Interviewer: How does an antibody grip a surface where oily side chains and exposed backbone lie among charged residues? The target is a DUF4258 domain-containing protein from a Candidatus Woesearchaeota archaeon.

Its sequence is: MHNIHSALLLLKHCTMSKIIITPSFQRKALGRAYHDGLIKNTFCTQKIFGITDQENDTFKLLYQHTTENDLCIACRIQADHIIPITIYPSKRSKRIRNDEH

The starting Fv is: VH: EVQLVESGGGVVQPGRSLRLSCAASGFDLNFNNMHWVRQAPGKGLEWVAVINFLKDRTYYADSVKGRFTISRDNSKSTLYLQMNNLRAEDTAVYYCARFDFVITGRRLYFLPSFDYWGQGTLVTVSS VL: QSVLTQPPSVSAAPGQKVTISCSGSSSNFRYLGVSWYQQLPGTAPKLLIYDNSPHESGIPDRFSGSKSGTSATLGITGLQTGDEADYYCGTESDDPNAWVFGGGTKLTVL

Structure prediction before any mutation:
Amino acid sequence: MHNIHSALLLLKHCTMSKIIITPSFQRKALGRAYHDGLIKNTFCTQKIFGITDQENDTFKLLYQHTTENDLCIACRIQADHIIPITIYPSKRSKRIRNDEH
Amino acid sequence: EVQLVESGGGVVQPGRSLRLSCAASGFDLNFNNMHWVRQAPGKGLEWVAVINFLKDRTYYADSVKGRFTISRDNSKSTLYLQMNNLRAEDTAVYYCARFDFVITGRRLYFLPSFDYWGQGTLVTVSS
Amino acid sequence: QSVLTQPPSVSAAPGQKVTISCSGSSSNFRYLGVSWYQQLPGTAPKLLIYDNSPHESGIPDRFSGSKSGTSATLGITGLQTGDEADYYCGTESDDPNAWVFGGGTKLTVL
């Protein structure tokens, strides 16, 4: 249903009401000190640096976070809603043009 | 093979208009941010404008805002720069440039850089 | 408001190493990805280095990039006469939808 292009369009038009925080995700995020406000603000205001199509309308998103780490959010996109699955830091050094470097 | 070819440059008097074109081939213009960059004779590179692939949003350098309009026709794979009310300081070689991203299988990264450039078209504004 | 400052010129003999600096005036510079471009005489710019250090496909390893909190550096080793060109750094401006280039550095190979 969704591909990288359609997912990016939804993310660019994202509003807070389109982000569905599940209890399971909320528990994981709070265990890493990521509160709902940060998560929703990230989707709606932060510059995205990467997106991976993981099939079945599931996407891994990469946002700027610190000088050494990006913020990685895995989500499912159903219709026009964004459903976060997990959130964790990812090393900025993993941003490369080709996987071989 | 990615190619960008600019055209439409020439000699014009101040206050007149020109429209530049940039023919793109070897990639889908729909998925790229496209820019114009100019270089006055003997000077450095100056960023001019961008059109984003998402909703075709446009942004301009202060020096051209209100006078220049970037646009594109994705069905013709062509980028445009409409230049109105030209001034002597607009004299430059105008390049179109593709804003970089990386696709590796199912992955896209936005890595801020210009990976392909046209060869440029000269605009001379003189009385 | 963003300014990228480069030395106007550098020179070295064939086979030597040269470095070209790019200093950012913005407080955001430490977080930005810097790219480097080579412009041979009479030609369009060509991307050498992206996101501070990786080189573009087809660019020899003798071109290298690095970045500290306030400065980015292009290094060229094994200098060849064909490397004589203008070199530009570039990055996002304080407006993330906009761009800025350094003033350029003329490399002369003596």

Designer: It must make up for the water it displaces. Every structure and binding outcome here is computed, not measured. Numbering is sequential along each chain. Antibody residues carry VH or VL, and the rest are the target's.

Interviewer: VH Phe99 in CDR-H3 and VL Asp94 in CDR-L3 have no stable target partner. Should we expect VH F99E + VL D94A to improve binding?

Designer: Yes, a large improvement is expected, and this becomes the template for further substitutions. VH Glu99 forms a salt bridge with Lys47, while VL Ala94 stays unengaged. The charge pair probably helps, though neither substitution is tested alone.

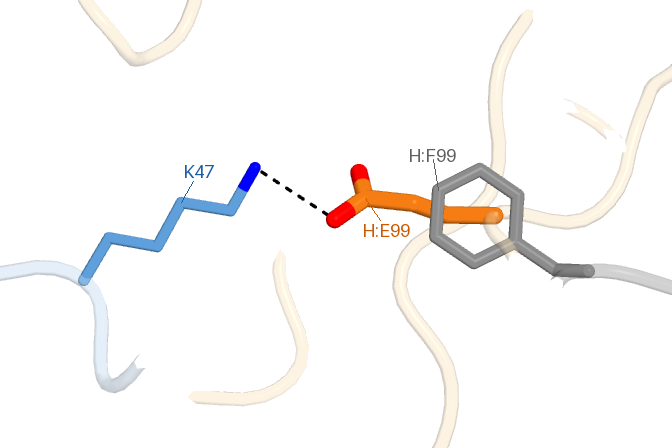
VH F99E beside Lys47, with the old side chain gray, the new one orange and target residues blue. These views use one predicted model apiece and draw its polar contacts as dashes; the text counts only contacts that most of the models share.

Interviewer: VH Phe31 in CDR-H1 rests on helical His5, Leu8 and Leu9, and VL Pro96 on Gln64. Is VH F31L + VL P96A favourable?

Designer: It is predicted to be neutral, so the template stays. VH Leu31 covers the same residues, and VL Ala96 meets Phe49. Leucine apparently supplies enough oily surface for this helix.

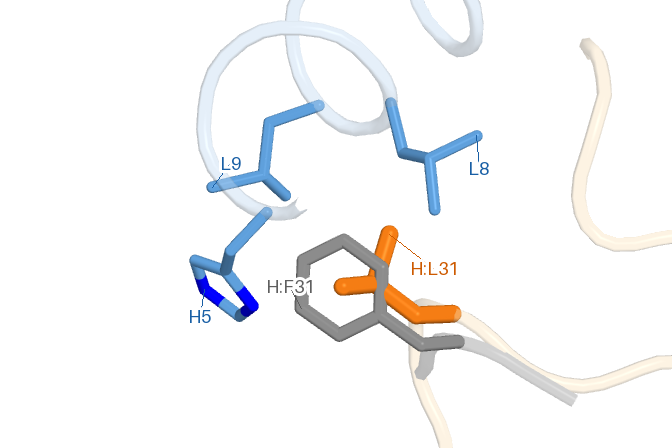
VH F31L with His5, Leu8 and Leu9.

Interviewer: In CDR-H3, VH Arg107 pairs with Glu100 and touches Thr52 and Asn98, while VH Tyr109 lies against Gly50, Arg95 and Ile96. Does VH R107Y + VH Y109K raise, lower or preserve binding?

Designer: It lowers predicted binding. VH Tyr107 keeps only Thr52, and VH Lys109 just grazes Phe49 and Ile96. Losing both a salt bridge and aromatic packing is the likely cost.

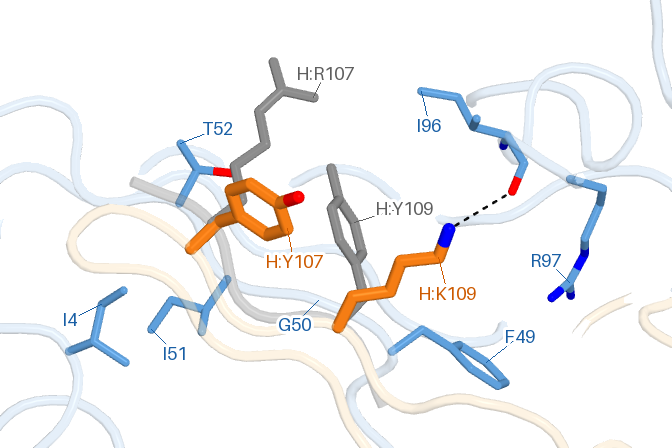
VH R107Y + VH Y109K with Phe49, Gly50, Thr52 and Ile96.

Interviewer: VH Arg57 in CDR-H2 touches Thr45, VH Leu108 touches Ile4 and bonds backbone to backbone with Ile51, and VL Asp51 in CDR-L2 meets Ile96. Should VH R57Y + VH L108E + VL D51W help?

Designer: No, expect a steep decline. The antibody cannot be reliably placed, so new contacts are unknown. Putting a carboxylate beside oily Ile4 is one plausible problem.

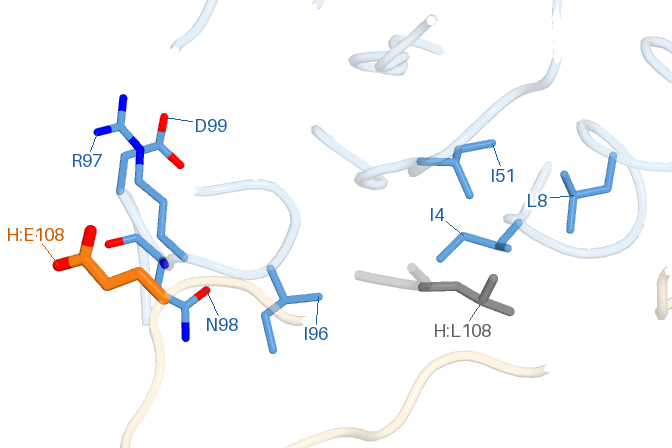
VH L108E laid onto the template's pose, near Ile4, Leu8 and Ile51.

Interviewer: VH R57Y + VH L111P changes that Thr45 contact again, along with a CDR-H3 leucine that brushes Ile96. Is it favourable?

Designer: No, it is predicted to be strongly unfavourable, again without a trustworthy pose. Proline might distort the loop, but VH R57Y, common to both variants, is also suspect.

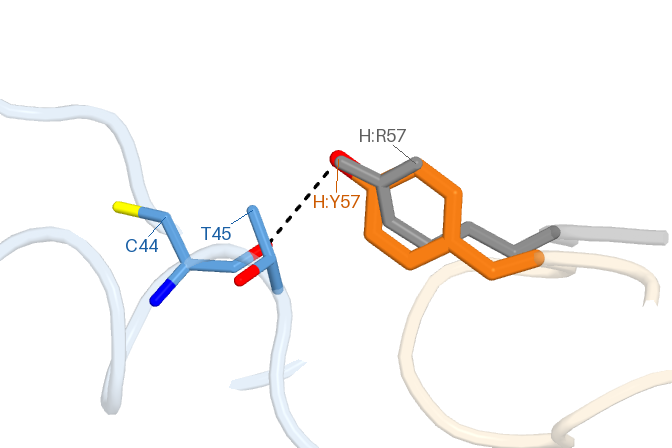
VH R57Y with Cys44 and Thr45.

Interviewer: VH Lys55 in CDR-H2 bonds to the backbones of Lys12 and Cys14, and VH Tyr109 still covers Gly50, Arg95 and Ile96. What does VH K55N + VH Y109R do to binding?

Designer: It raises predicted binding and becomes the template. VH Asn55 hydrogen-bonds to the backbone of Thr45, and VH Arg109 to that of Arg95. Both side chains can donate to backbone carbonyls, which may suit this site, but their contributions cannot be separated.

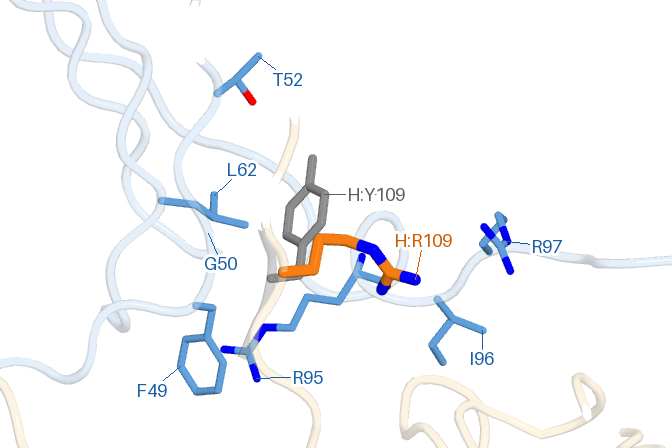
VH Y109R with Gly50, Arg95 and Ile96.

Interviewer: VH Arg106 in CDR-H3 forms salt bridges with Asp53 and Glu55, as VL Glu92 in CDR-L3 does with Arg92 and Arg95. Should we expect improvement from VH R106N + VL E92D?

Designer: No, expect a large decline. VH Asn106 holds the Asp53 backbone but loses the salt bridges, and VL Asp92 reaches only Arg95. Charge and reach probably both matter.

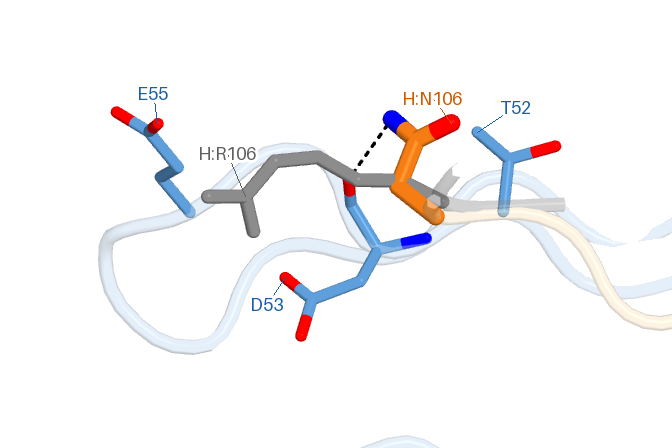
VH R106N with Thr52, Asp53 and Glu55.

Interviewer: VH Leu54 in CDR-H2 contacts Leu11, Lys12, His13 and Ile48. VH Leu108 holds Ile4 and the Ile51 backbone, while VH Pro112 in CDR-H3 lacks a lasting partner. Is VH L54I + VH L108I + VH P112E favourable?

Designer: Yes, it is predicted to be favourable and becomes the template. VH Ile54 lies against Cys44, Thr45 and Ile48, and VH Ile108 adds packing with Leu8 and Ile51. VH Glu112 touches Phe49 and pairs with Lys47 and Arg95. Better fit, complementary charge or both could be responsible.

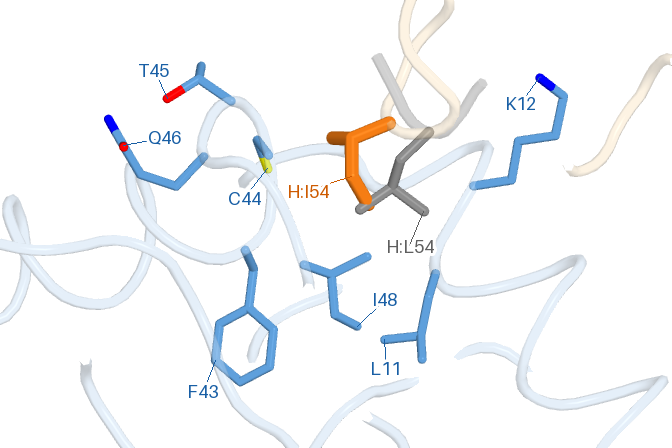
VH L54I with Leu11, Lys12, Cys44, Thr45 and Ile48.

Interviewer: VH Phe53 in CDR-H2 nestles against Leu8, Lys12 and Ile48, and VH Arg109 now pairs with Asp99. Does VH F53R + VH R109K raise, lower or preserve binding?

Designer: It sharply lowers predicted binding, leaving no dependable pose. Arginine may be too polar for that oily patch, and lysine may not reproduce arginine's hydrogen bonding at VH 109.

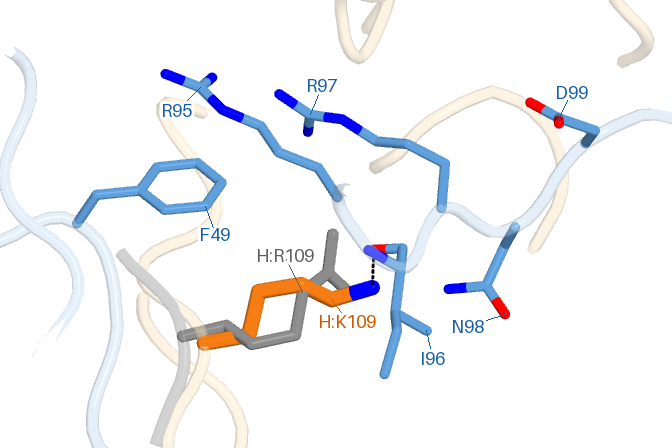
VH R109K with Arg95, Ile96 and Asp99.

Interviewer: VH Ile103 in CDR-H3 makes no consistent contact. Should we expect VH I103E to improve things?

Designer: Yes, improvement is expected, and it joins the template. VH Glu103 hydrogen-bonds to His5. This lone substitution earns the credit, probably because an idle oily side chain gives way to a polar one with a partner.

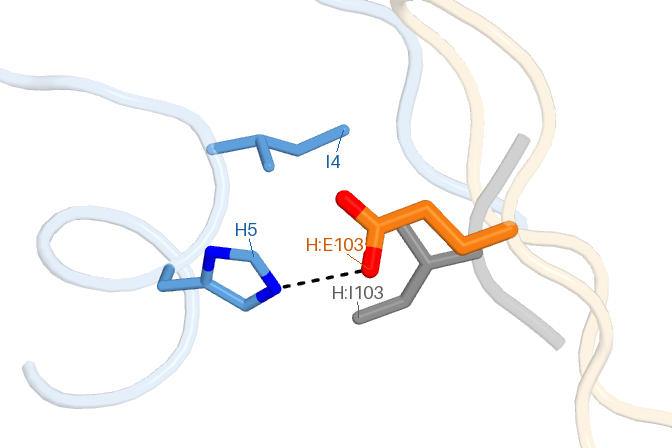
VH I103E with Ile4 and His5.

Interviewer: VH Ile54 rests on Ile48, VL Asn52 in CDR-L2 skims Ile96, and VL Pro96 meets Gln64. Is VH I54M + VL N52Y + VL P96A favourable?

Designer: No, the prediction is strongly unfavourable, with a pose too uncertain for contacts to explain it. VL P96A appears in the earlier neutral variant, so suspicion leans toward the other two.

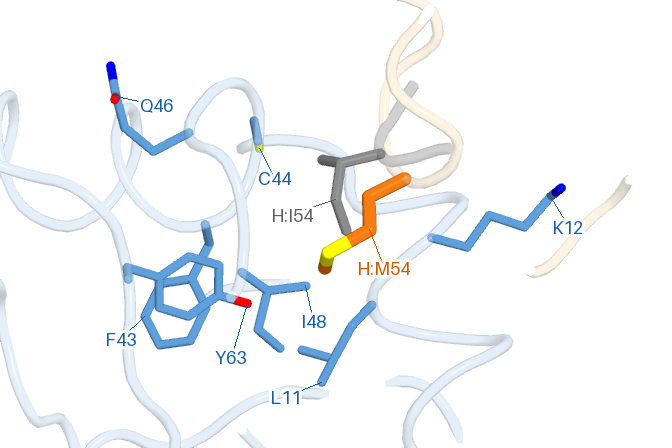
VH I54M laid onto the template's pose, near Leu11, Cys44 and Ile48.

Interviewer: VH Phe31 covers Leu8 and Leu9, VH Arg106 holds Asp53 and Glu55, and VH Glu112 engages Phe49 and Arg95. Which way does VH F31R + VH R106E + VH E112T move binding?

Designer: Predicted binding falls greatly, and the pose changes. VH Arg31 has no settled partner, VH Glu106 makes a backbone hydrogen bond with Gln54, and VH Thr112 scarcely reaches Ser24. Charge reversal beside two acids may contribute, along with the lost helix packing and Arg95 pairing.

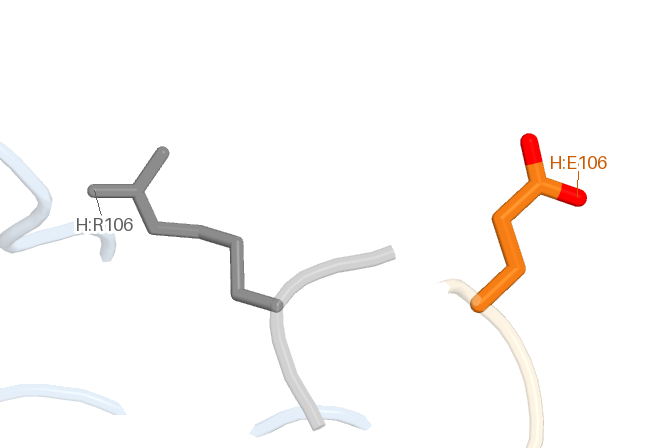
VH R106E, with the template laid onto the new pose and no target residue close enough to draw.

Interviewer: VH Arg107 pairs with Glu100. VH Phe110 in CDR-H3 sits against Leu8, Ile48 and Phe49, also bonding to the Phe49 backbone. Should VH R107Y + VH F110V improve the binder?

Designer: No, expect a large decline. VH Tyr107 touches Thr52 with no salt bridge, while VH Val110 retains Phe49 but loses Leu8 and Ile48. Valine seems too small to span helix and strand, though it may share the blame.

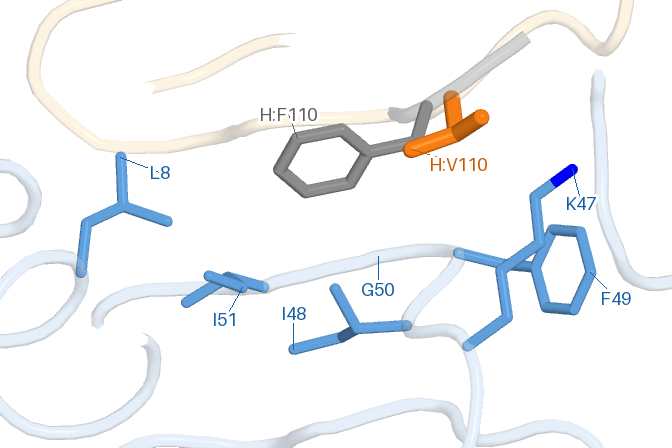
VH F110V with Leu8, Ile48 and Phe49.

Interviewer: VH Asn55 now bonds to the backbones of Lys12, Cys14 and Cys44, and VL Asp51 touches Ile96. Is VH N55D + VL D51S favourable?

Designer: No, it is predicted to be very unfavourable. VH Asp55 keeps only the Lys12 bond, presumably because its carboxylate cannot donate hydrogen bonds as an amide does. VL Ser51 bonds to the Arg95 backbone, but VH Arg109 and VL Glu92 lose their hold on that residue, which may also cost.

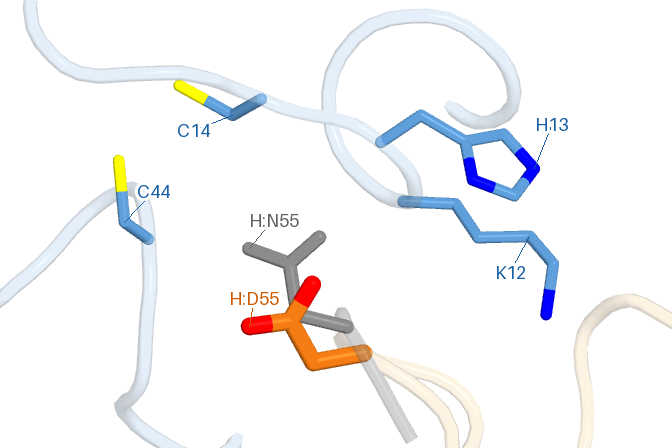
VH N55D with Lys12, Cys14 and Cys44.

Interviewer: VH Arg107 pairs with Glu100, VH Ile108 holds Ile4 and Ile51, and VL Tyr31 in CDR-L1 lies against Glu68 and Arg92. Does VH R107K + VH I108P + VL Y31A raise, lower or preserve binding?

Designer: It greatly lowers predicted binding. VH Lys107 meets Thr52 instead of Glu100, and VL Ala31 only brushes its neighbours. VH Pro108 keeps the modelled contacts, but VH Glu103 and VH Arg109 lose hydrogen bonds, suggesting a cost spread across the interface.

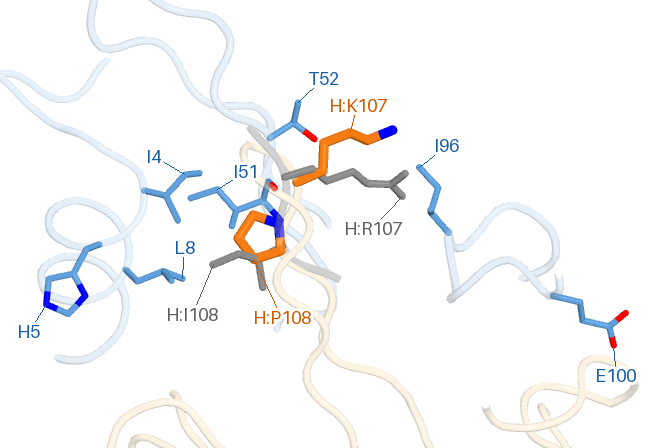
VH I108P + VH R107K with Ile4, Ile51, Thr52 and Glu100.

Interviewer: Which design comes out best overall?

Designer: The template carrying VH L54I + K55N + F99E + I103E + L108I + Y109R + P112E and VL D94A, which is predicted to bind far better than the start.

Its sequence is: VH: EVQLVESGGGVVQPGRSLRLSCAASGFDLNFNNMHWVRQAPGKGLEWVAVINFINDRTYYADSVKGRFTISRDNSKSTLYLQMNNLRAEDTAVYYCAREDFVETGRRIRFLESFDYWGQGTLVTVSS VL: QSVLTQPPSVSAAPGQKVTISCSGSSSNFRYLGVSWYQQLPGTAPKLLIYDNSPHESGIPDRFSGSKSGTSATLGITGLQTGDEADYYCGTESADPNAWVFGGGTKLTVL

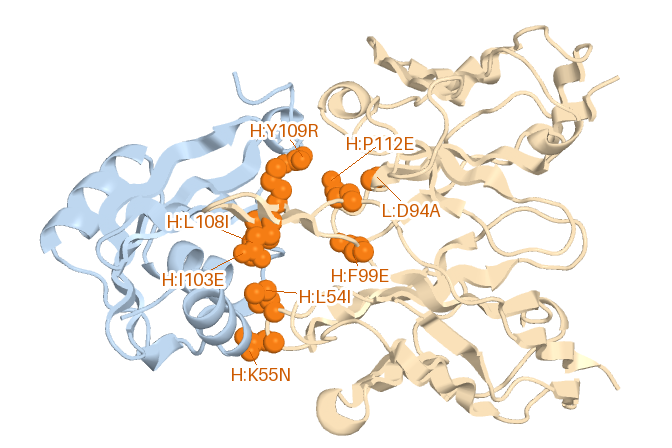
The whole final complex, with the target pale blue, the antibody pale orange and substituted side chains as orange spheres.

Interviewer: So what does this target want from a binder?

Designer: The predictions favour a CDR-H3 that pairs its backbone with Asp53, Ile51 and Phe49 through VH 106, 108 and 110. Oily side chains cover the adjoining helix and strand: phenylalanine at VH 53 and 110, isoleucine at VH 54 and 108, and phenylalanine or leucine at VH 31.

Around that core, they favour matched charges. Glutamates at VH 99, VH 112 and VL 92 face Lys47, Arg92 and Arg95, while arginines at VH 106 and 107 face Asp53, Glu55 and Glu100. VH Glu103 partners His5, and VH Asn55 and VH Arg109 donate hydrogen bonds to the target's backbone.

They disfavour charging the oily contacts, shrinking VH Phe110 or VL Tyr31, and removing those donors or salt bridges. Even swaps that preserve charge can lose a partner. Most of these preferences are inferred from combined substitutions, and only VH I103E is isolated.